The surface covered by this nanobody is a largely helical face of the SH3 domain-binding glutamic acid-rich-like protein from Sedentaria, where hydrophobic side chains lie among charged ones. Every structure and binding change described here comes from a computational model, and none has been observed in an experiment.

Target sequence, possibly a single domain of the protein: MVIKVYVSLVSGNVLMKVKQEHIRRILDVKKIPYEEIDLASPMCKEEKKFMQEKLKMAEEDLPALPPQIFKDKEHRGDYDGFFHALEAEELYSYLDIDVPKHEVEYIRKLESHRA

Starting nanobody: QVQLVESGGGLVQPGGSLRLSCAASGFPLSSNFISWVRQAPGEGFEWVSSIFRSGLILDGDSAKGRFTTSRDDAKNTLYLQMSNLQPEDTGVYYCATDDSSSGSGGKESWGQGTQVTVSS

The two are predicted to dock like this:
Amino acid sequence: MVIKVYVSLVSGNVLMKVKQEHIRRILDVKKIPYEEIDLASPMCKEEKKFMQEKLKMAEEDLPALPPQIFKDKEHRGDYDGFFHALEAEELYSYLDIDVPKHEVEYIRKLESHRA
Amino acid sequence: QVQLVESGGGLVQPGGSLRLSCAASGFPLSSNFISWVRQAPGEGFEWVSSIFRSGLILDGDSAKGRFTTSRDDAKNTLYLQMSNLQPEDTGVYYCATDDSSSGSGGKESWGQGTQVTVSS
């Protein structure tokens, strides 16, 4: 089970770079393992083809922009979806992964104090 | 209507300091991420730093250890405190944000920029 973040490391779009870095930082801080796939790398041709086919279902001339997030082969969303999930405290369900044990215990302690 | 206006640029000597401001109107700065971006003469845009809705700050390679980014939500203003400036920091500094929620291209809003010149 692998989270994959499809990025473009040579893009001239500076705000795309910001979004990619934000995803990296959040995943690192929360200790969520992931693999970064650089769509500009010639070593990633199979991954690029996979992403393009998955995201261009009906229109070949409307490419999805990096960053794009997958769990295994299932598309989870783009940066906007990631950002809204993070703000809503729904990041783990957005990624379709289990909540880490240390966060489960912390959350349960917070909920017990509200009672 | 969204507007971003940078200010605080100027001429400084190497090793000097400057504080840049970016005043925003038409939207709260705390509603999205906002970035400092710079462009040296004849070069492309370079990411300097960003502050995210949560208050998380990310620095690009050029900012690490020298620049501090902050946001004053009450004044709706973004700041960049620059220290130990070098001639390589010369350029036009912009604040920029992306106000689109779409995954297929967004609408970027940019200020007009403020010139920073580091020269002896």

Residues are numbered sequentially along each chain, without an antibody numbering scheme. At the outset, the nanobody's framework rests against target V14, while its binding loops (CDRs) reach L15, V18, K19 and their neighbours. Each design mutates the working design, meaning the best so far, and is compared with it.

What happens when CDR3 takes two tyrosines, A96Y and G103Y?

Result: Predicted affinity decreases sharply, and neither mutation is kept. Binder A96 sits against target L15, while G103 only grazes target D78. With both tyrosines, the model cannot place the nanobody reliably. A ring may be too large for the alanine's space, but the effects of the two mutations cannot be separated.

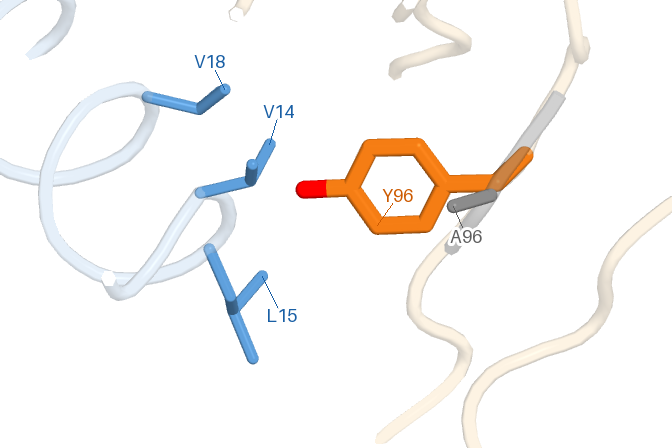
A96Y beside target V14, L15 and V18, with the old side chain in gray, the new one in orange and target residues in blue. Here and below, any dashes link polar atoms that lie close in one sampled model; a bond that most other predictions lack is treated as absent in the text.

How does G105M, also in CDR3, fare?

Result: The mutation is predicted to be harmless but no help, and the working design stays as it is. The glycine hardly reaches target L65, whereas methionine packs against it. An added hydrophobic contact does not necessarily bring a gain.

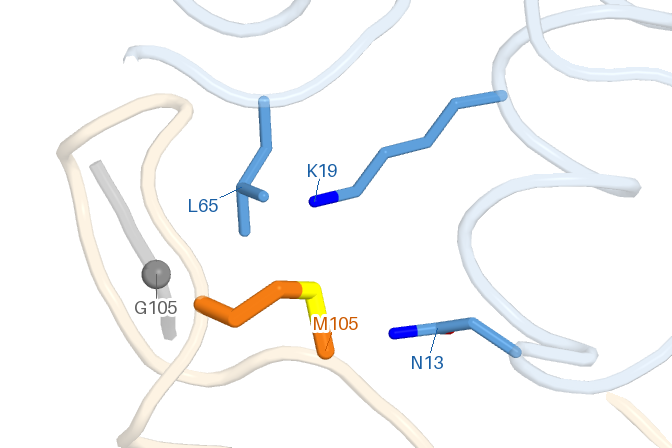
G105M with target N13, K19 and L65.

What does S50L do in CDR2?

Result: By the model, this design is far less likely to bind, so serine stays. Binder S50 lightly touches target V18, and the leucine version has no dependable bound arrangement. Although leucine suits valine chemically, there may be too little room here for a larger side chain.

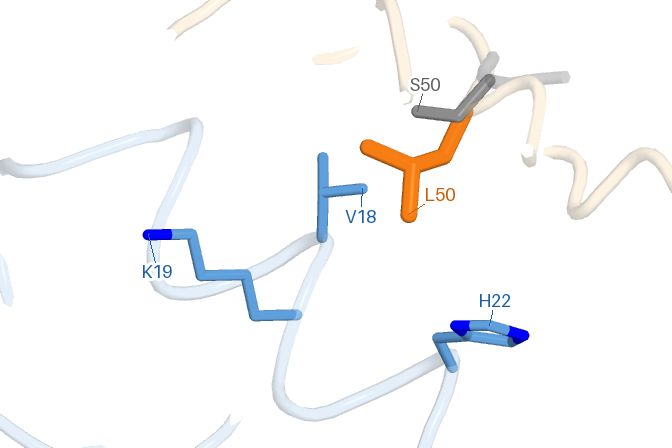
S50L, overlaid on the earlier design's pose, near target V18, K19 and H22.

What comes of pairing F33V in CDR1 with A96F in CDR3?

Result: The pair is expected to reduce affinity greatly and is dropped. Binder F33 lies against target L15, V18, K19 and Y79, and A96 also meets L15. Shrinking one while enlarging the other leaves the complex uncertain. Lost ring packing, crowding at position 96, or both could be responsible.

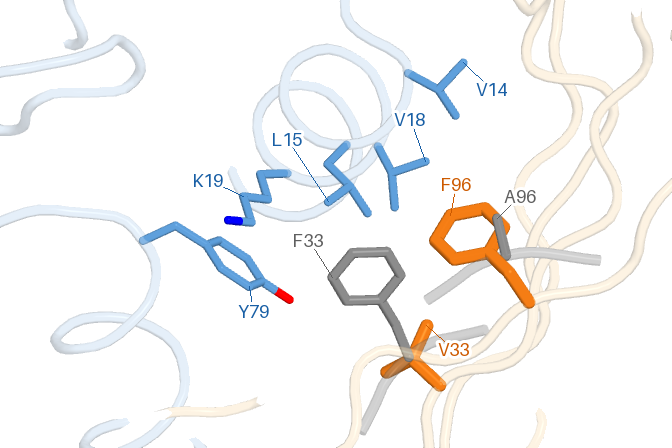
F33V and A96F among target V14, L15, V18, K19 and Y79.

How does the model judge T97L in CDR3?

Result: It is predicted to be harmful, and threonine remains. Old and new side chains alike only brush target L15, so the contacts do not explain the decline.

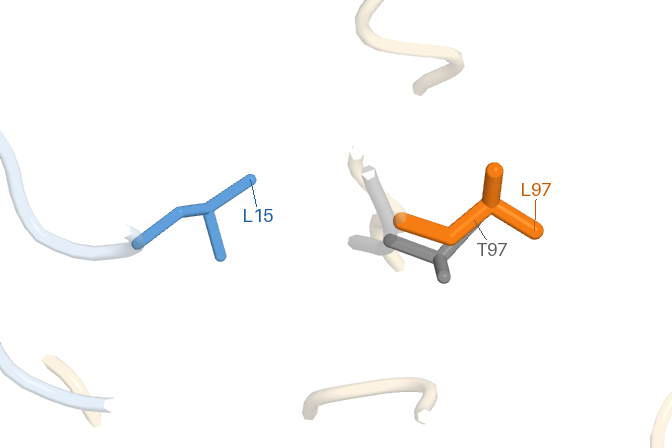
T97L next to target L15.

What is the effect of G103E in CDR3?

Result: Predicted affinity is essentially unchanged, and the mutation is not adopted. The glycine's faint contact with target D78 disappears, and glutamate finds no lasting partner. That contact seems to contribute little.

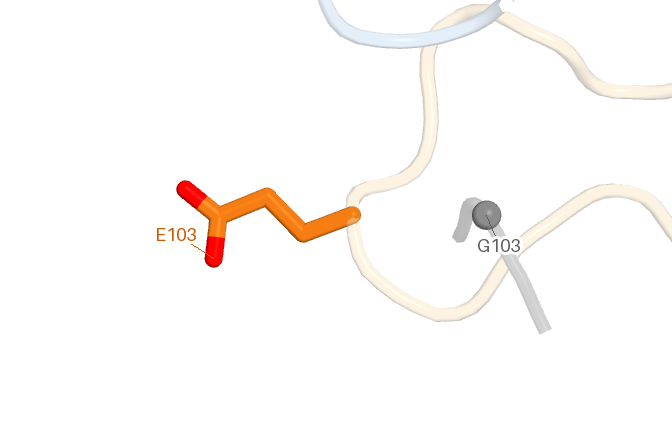
G103E, with the old binder overlaid on the new pose and no target residue close enough to draw.

What follows from D98M in CDR3?

Result: This design is less likely to bind, by the model, and is set aside. Binder D98 packs against target K19 and forms a salt bridge with it. Methionine cannot pair with the lysine's positive charge, and the variant has no reliable placement, which suggests that the salt bridge helps position the loop.

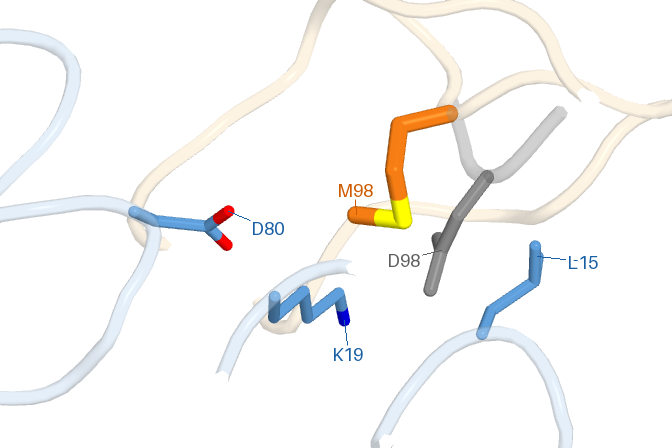
D98M with target L15, K19 and D80.

How do the neighbouring CDR3 mutations S101G and S102Y perform together?

Result: They are expected to enhance affinity, and both enter the working design. Binder S101 only skims target D80 and H84, whereas G101 hydrogen-bonds to both through its backbone. S102 has no steady partner, and Y102 just reaches H84. Nearby, binder S100 gains a hydrogen bond to target K19, while D98 loses its packing on that lysine but keeps the salt bridge. Glycine's flexibility may let the loop settle closer, though neither mutation is tested alone.

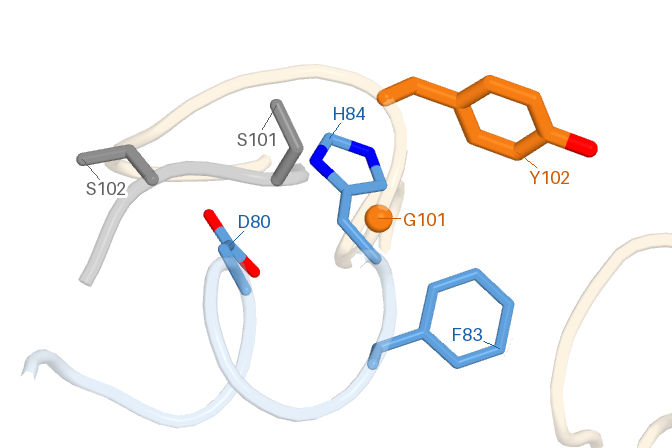
S101G and S102Y near target D80, F83 and H84, with the old binder overlaid on the new pose.

What about F33L in CDR1 combined with F52N in CDR2?

Result: The combination is predicted to be very harmful, so both phenylalanines stay. Binder F33 covers target V18, K19 and Y79, and F52 covers V18 and H22. With both replaced, the model settles on no convincing complex. Stripping both rings from around V18 probably removes too much hydrophobic contact, although each mutation's share is unknown.

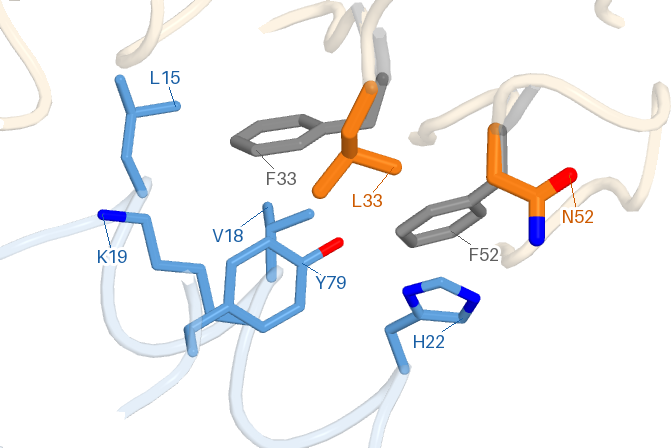
F33L and F52N, overlaid on the earlier design's pose, with target L15, V18, K19, H22 and Y79.

What does F33H do by itself?

Result: Predicted affinity decreases, and the working design keeps F33. Histidine gives up the contact with target V18 and only grazes K19 and Y79. Binder W47 also loses its packing on target K17, and the hydrogen bonds from binder S100 to K19 and from G101 to H84 disappear. A smaller, more polar ring appears to fill this site poorly.

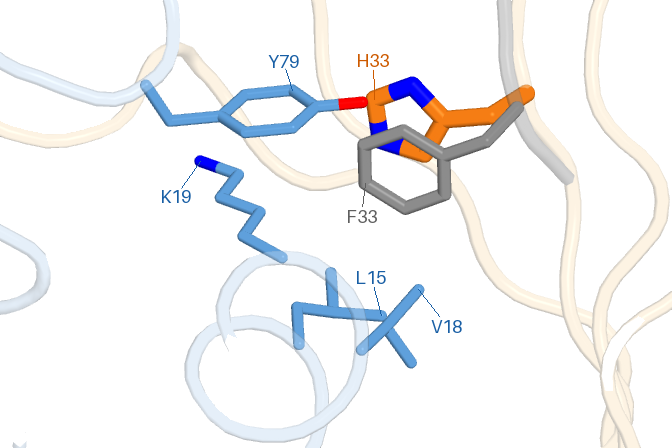
F33H facing target L15, V18, K19 and Y79.

How does E108Y in CDR3 turn out?

Result: The model makes this design much less likely to bind, and it is discarded. Binder E108 packs against target L15, presumably through the nonpolar part of its side chain. The tyrosine version cannot be positioned with confidence. The ring may crowd the site, or the glutamate may support the loop's shape.

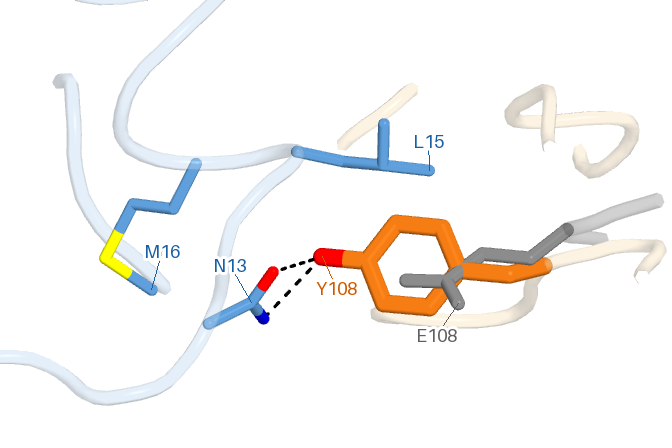
E108Y beside target N13, L15 and M16.

What happens with L58R in CDR2?

Result: A large fall in affinity is predicted, so leucine is retained. Binder L58 lies across target E21, H22 and R25. Arginine could in principle pair with E21, but no trustworthy complex emerges. It may be repelled by R25 or fail to reproduce leucine's compact packing.

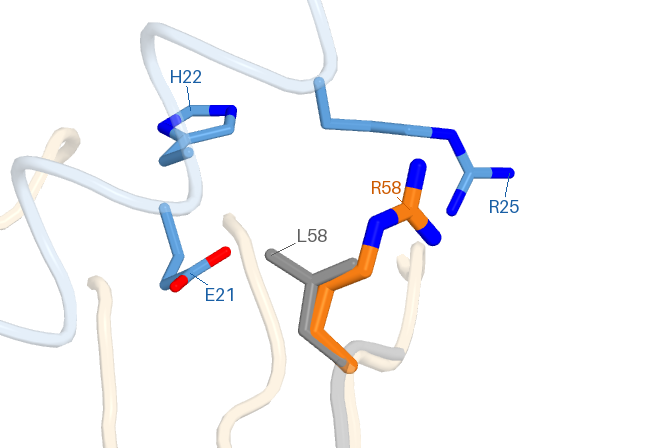
L58R, overlaid on the earlier design's pose, against target E21, H22 and R25.

What does the model make of F33W in CDR1?

Result: Predicted affinity increases, and W33 joins the working design. Tryptophan keeps the phenylalanine's contacts with target V18, K19 and Y79 and extends to L15 and F83. Around it, binder F45 gains packing on target V14, W110 gains it on L15, and the S100 backbone hydrogen-bonds to H84. In exchange, binder W47 leaves V14, D98 leaves L15, and S100 loses its bond to K19. Taken with the histidine result, this suggests that the site favors a broad, mostly nonpolar ring.

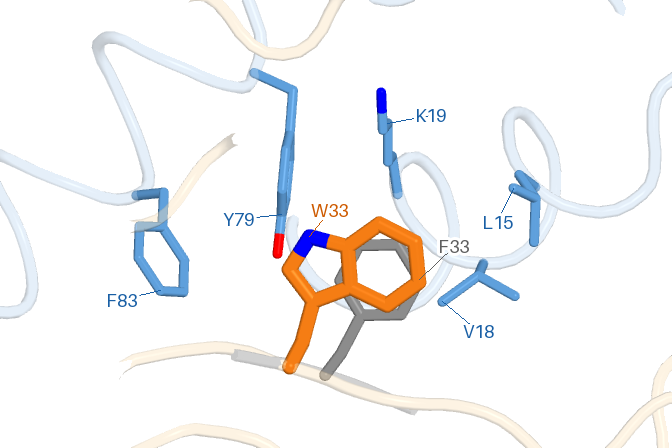
F33W among target L15, V18, K19, Y79 and F83.

How does L56D in CDR2 compare?

Result: It is expected to reduce affinity and is not carried forward. Binder L56 lightly touches target H22, R25 and I26. Aspartate makes no steady contact, even with the positive R25 nearby, and a new hydrogen bond from binder S100 to target D80 does not make up the difference. Even loose hydrophobic cover may be useful at this edge.

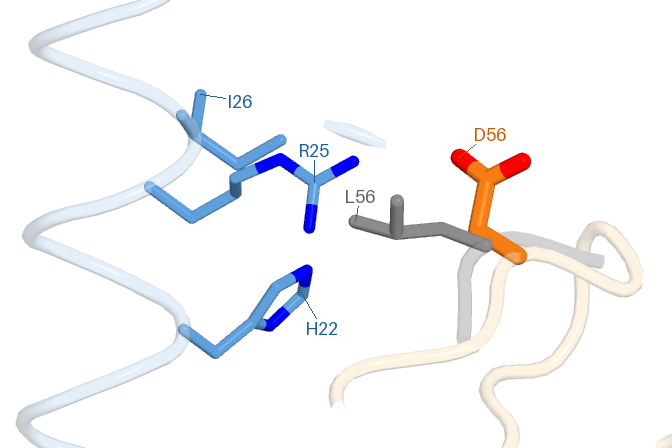
L56D near target H22, R25 and I26.

What is the outcome of R53V in CDR2?

Result: The mutation is predicted to be helpful, and the working design takes it on. Binder R53 packs against target F83 and E87 and forms a salt bridge with E87. Valine loses the bridge but still packs on both. An exposed salt bridge can be worth little in water, and a short, less flexible hydrophobic side chain may sit more easily against F83.

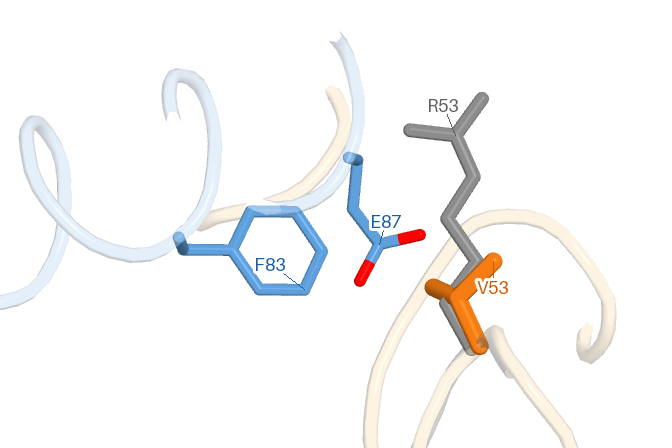
R53V with target F83 and E87.

What do S50L and L56W do together in CDR2?

Result: Predicted affinity drops steeply, and both are rejected. Binder S50 grazes target V18, and L56 grazes H22, R25 and I26, but the double mutant has no well-defined position. S50L alone is very harmful in an earlier design and could account for this, so little can be concluded about the tryptophan.

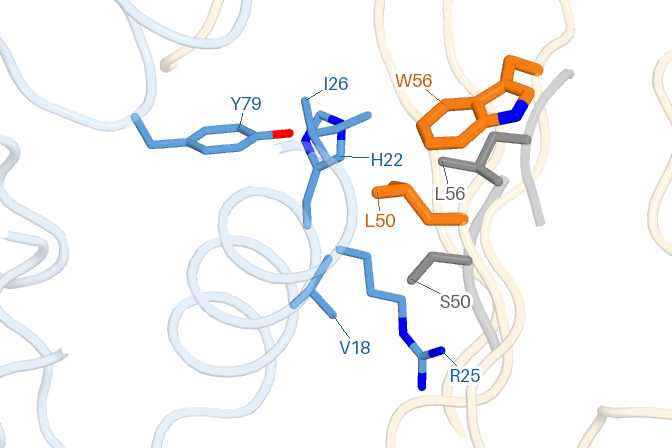
S50L and L56W with target V18, H22, R25, I26 and Y79.

How does S50M in CDR2 fare alongside D98E in CDR3?

Result: This design is far less likely to bind, by the model, and the working design is unchanged. Binder S50 barely meets target V18, and D98 holds the salt bridge to K19. After the mutations, the modelled placement is unreliable. Methionine may crowd position 50, as leucine seems to, or glutamate may keep the charge but misplace it. This pair cannot distinguish the two.

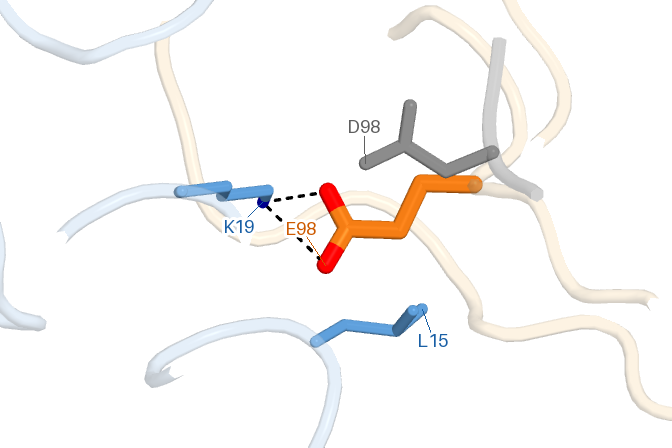
D98E near target L15 and K19.

The best design overall carries F33W, R53V, S101G and S102Y. By the model, it is far more likely to bind than the starting nanobody, and its interface is predicted with confidence.

Final sequence: QVQLVESGGGLVQPGGSLRLSCAASGFPLSSNWISWVRQAPGEGFEWVSSIFVSGLILDGDSAKGRFTTSRDDAKNTLYLQMSNLQPEDTGVYYCATDDSGYGSGGKESWGQGTQVTVSS

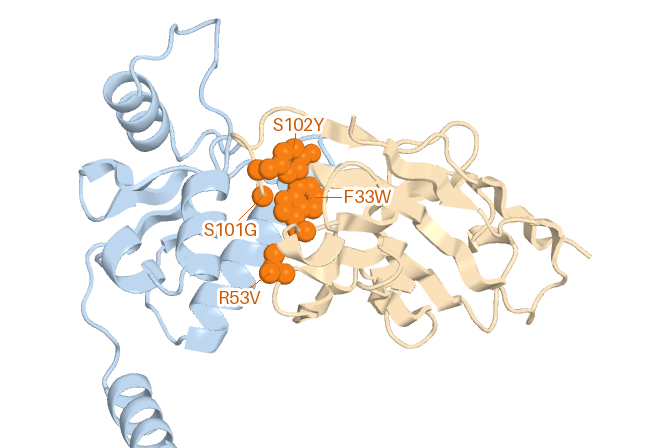
The whole final complex, with the target in pale blue, the binder in pale orange and the side chains that differ from the start as orange spheres.

For this target, the predictions favor broad hydrophobic cover of V14, L15, V18, Y79 and F83. In the final model, binder framework residues V37, F45 and W110 rest on V14, while W47 and F52 cover V18. Position 33 does best with a large aromatic side chain, tryptophan, which meets L15, Y79 and F83. In CDR2, the preference is for nonpolar side chains: valine at 53 against target F83 and E87, leucine at 58 across E21, H22 and R25, and leucine at 56 on the edge.

In CDR3, the predictions favor keeping D98 paired with target K19, and A96 and E108 against L15. They also favor G101 with Y102, in a loop whose S100 ends up packing on target F83 and hydrogen-bonding to H84 through its backbone.

The changes they disfavor are larger side chains at binder position 50, leucine at 97, tyrosine at 108, a smaller or more polar residue at 33, a charge at 56 or 58, and loss of the acid at 98. Aromatic rings at 96 are also suspect, though they are tested only in combination.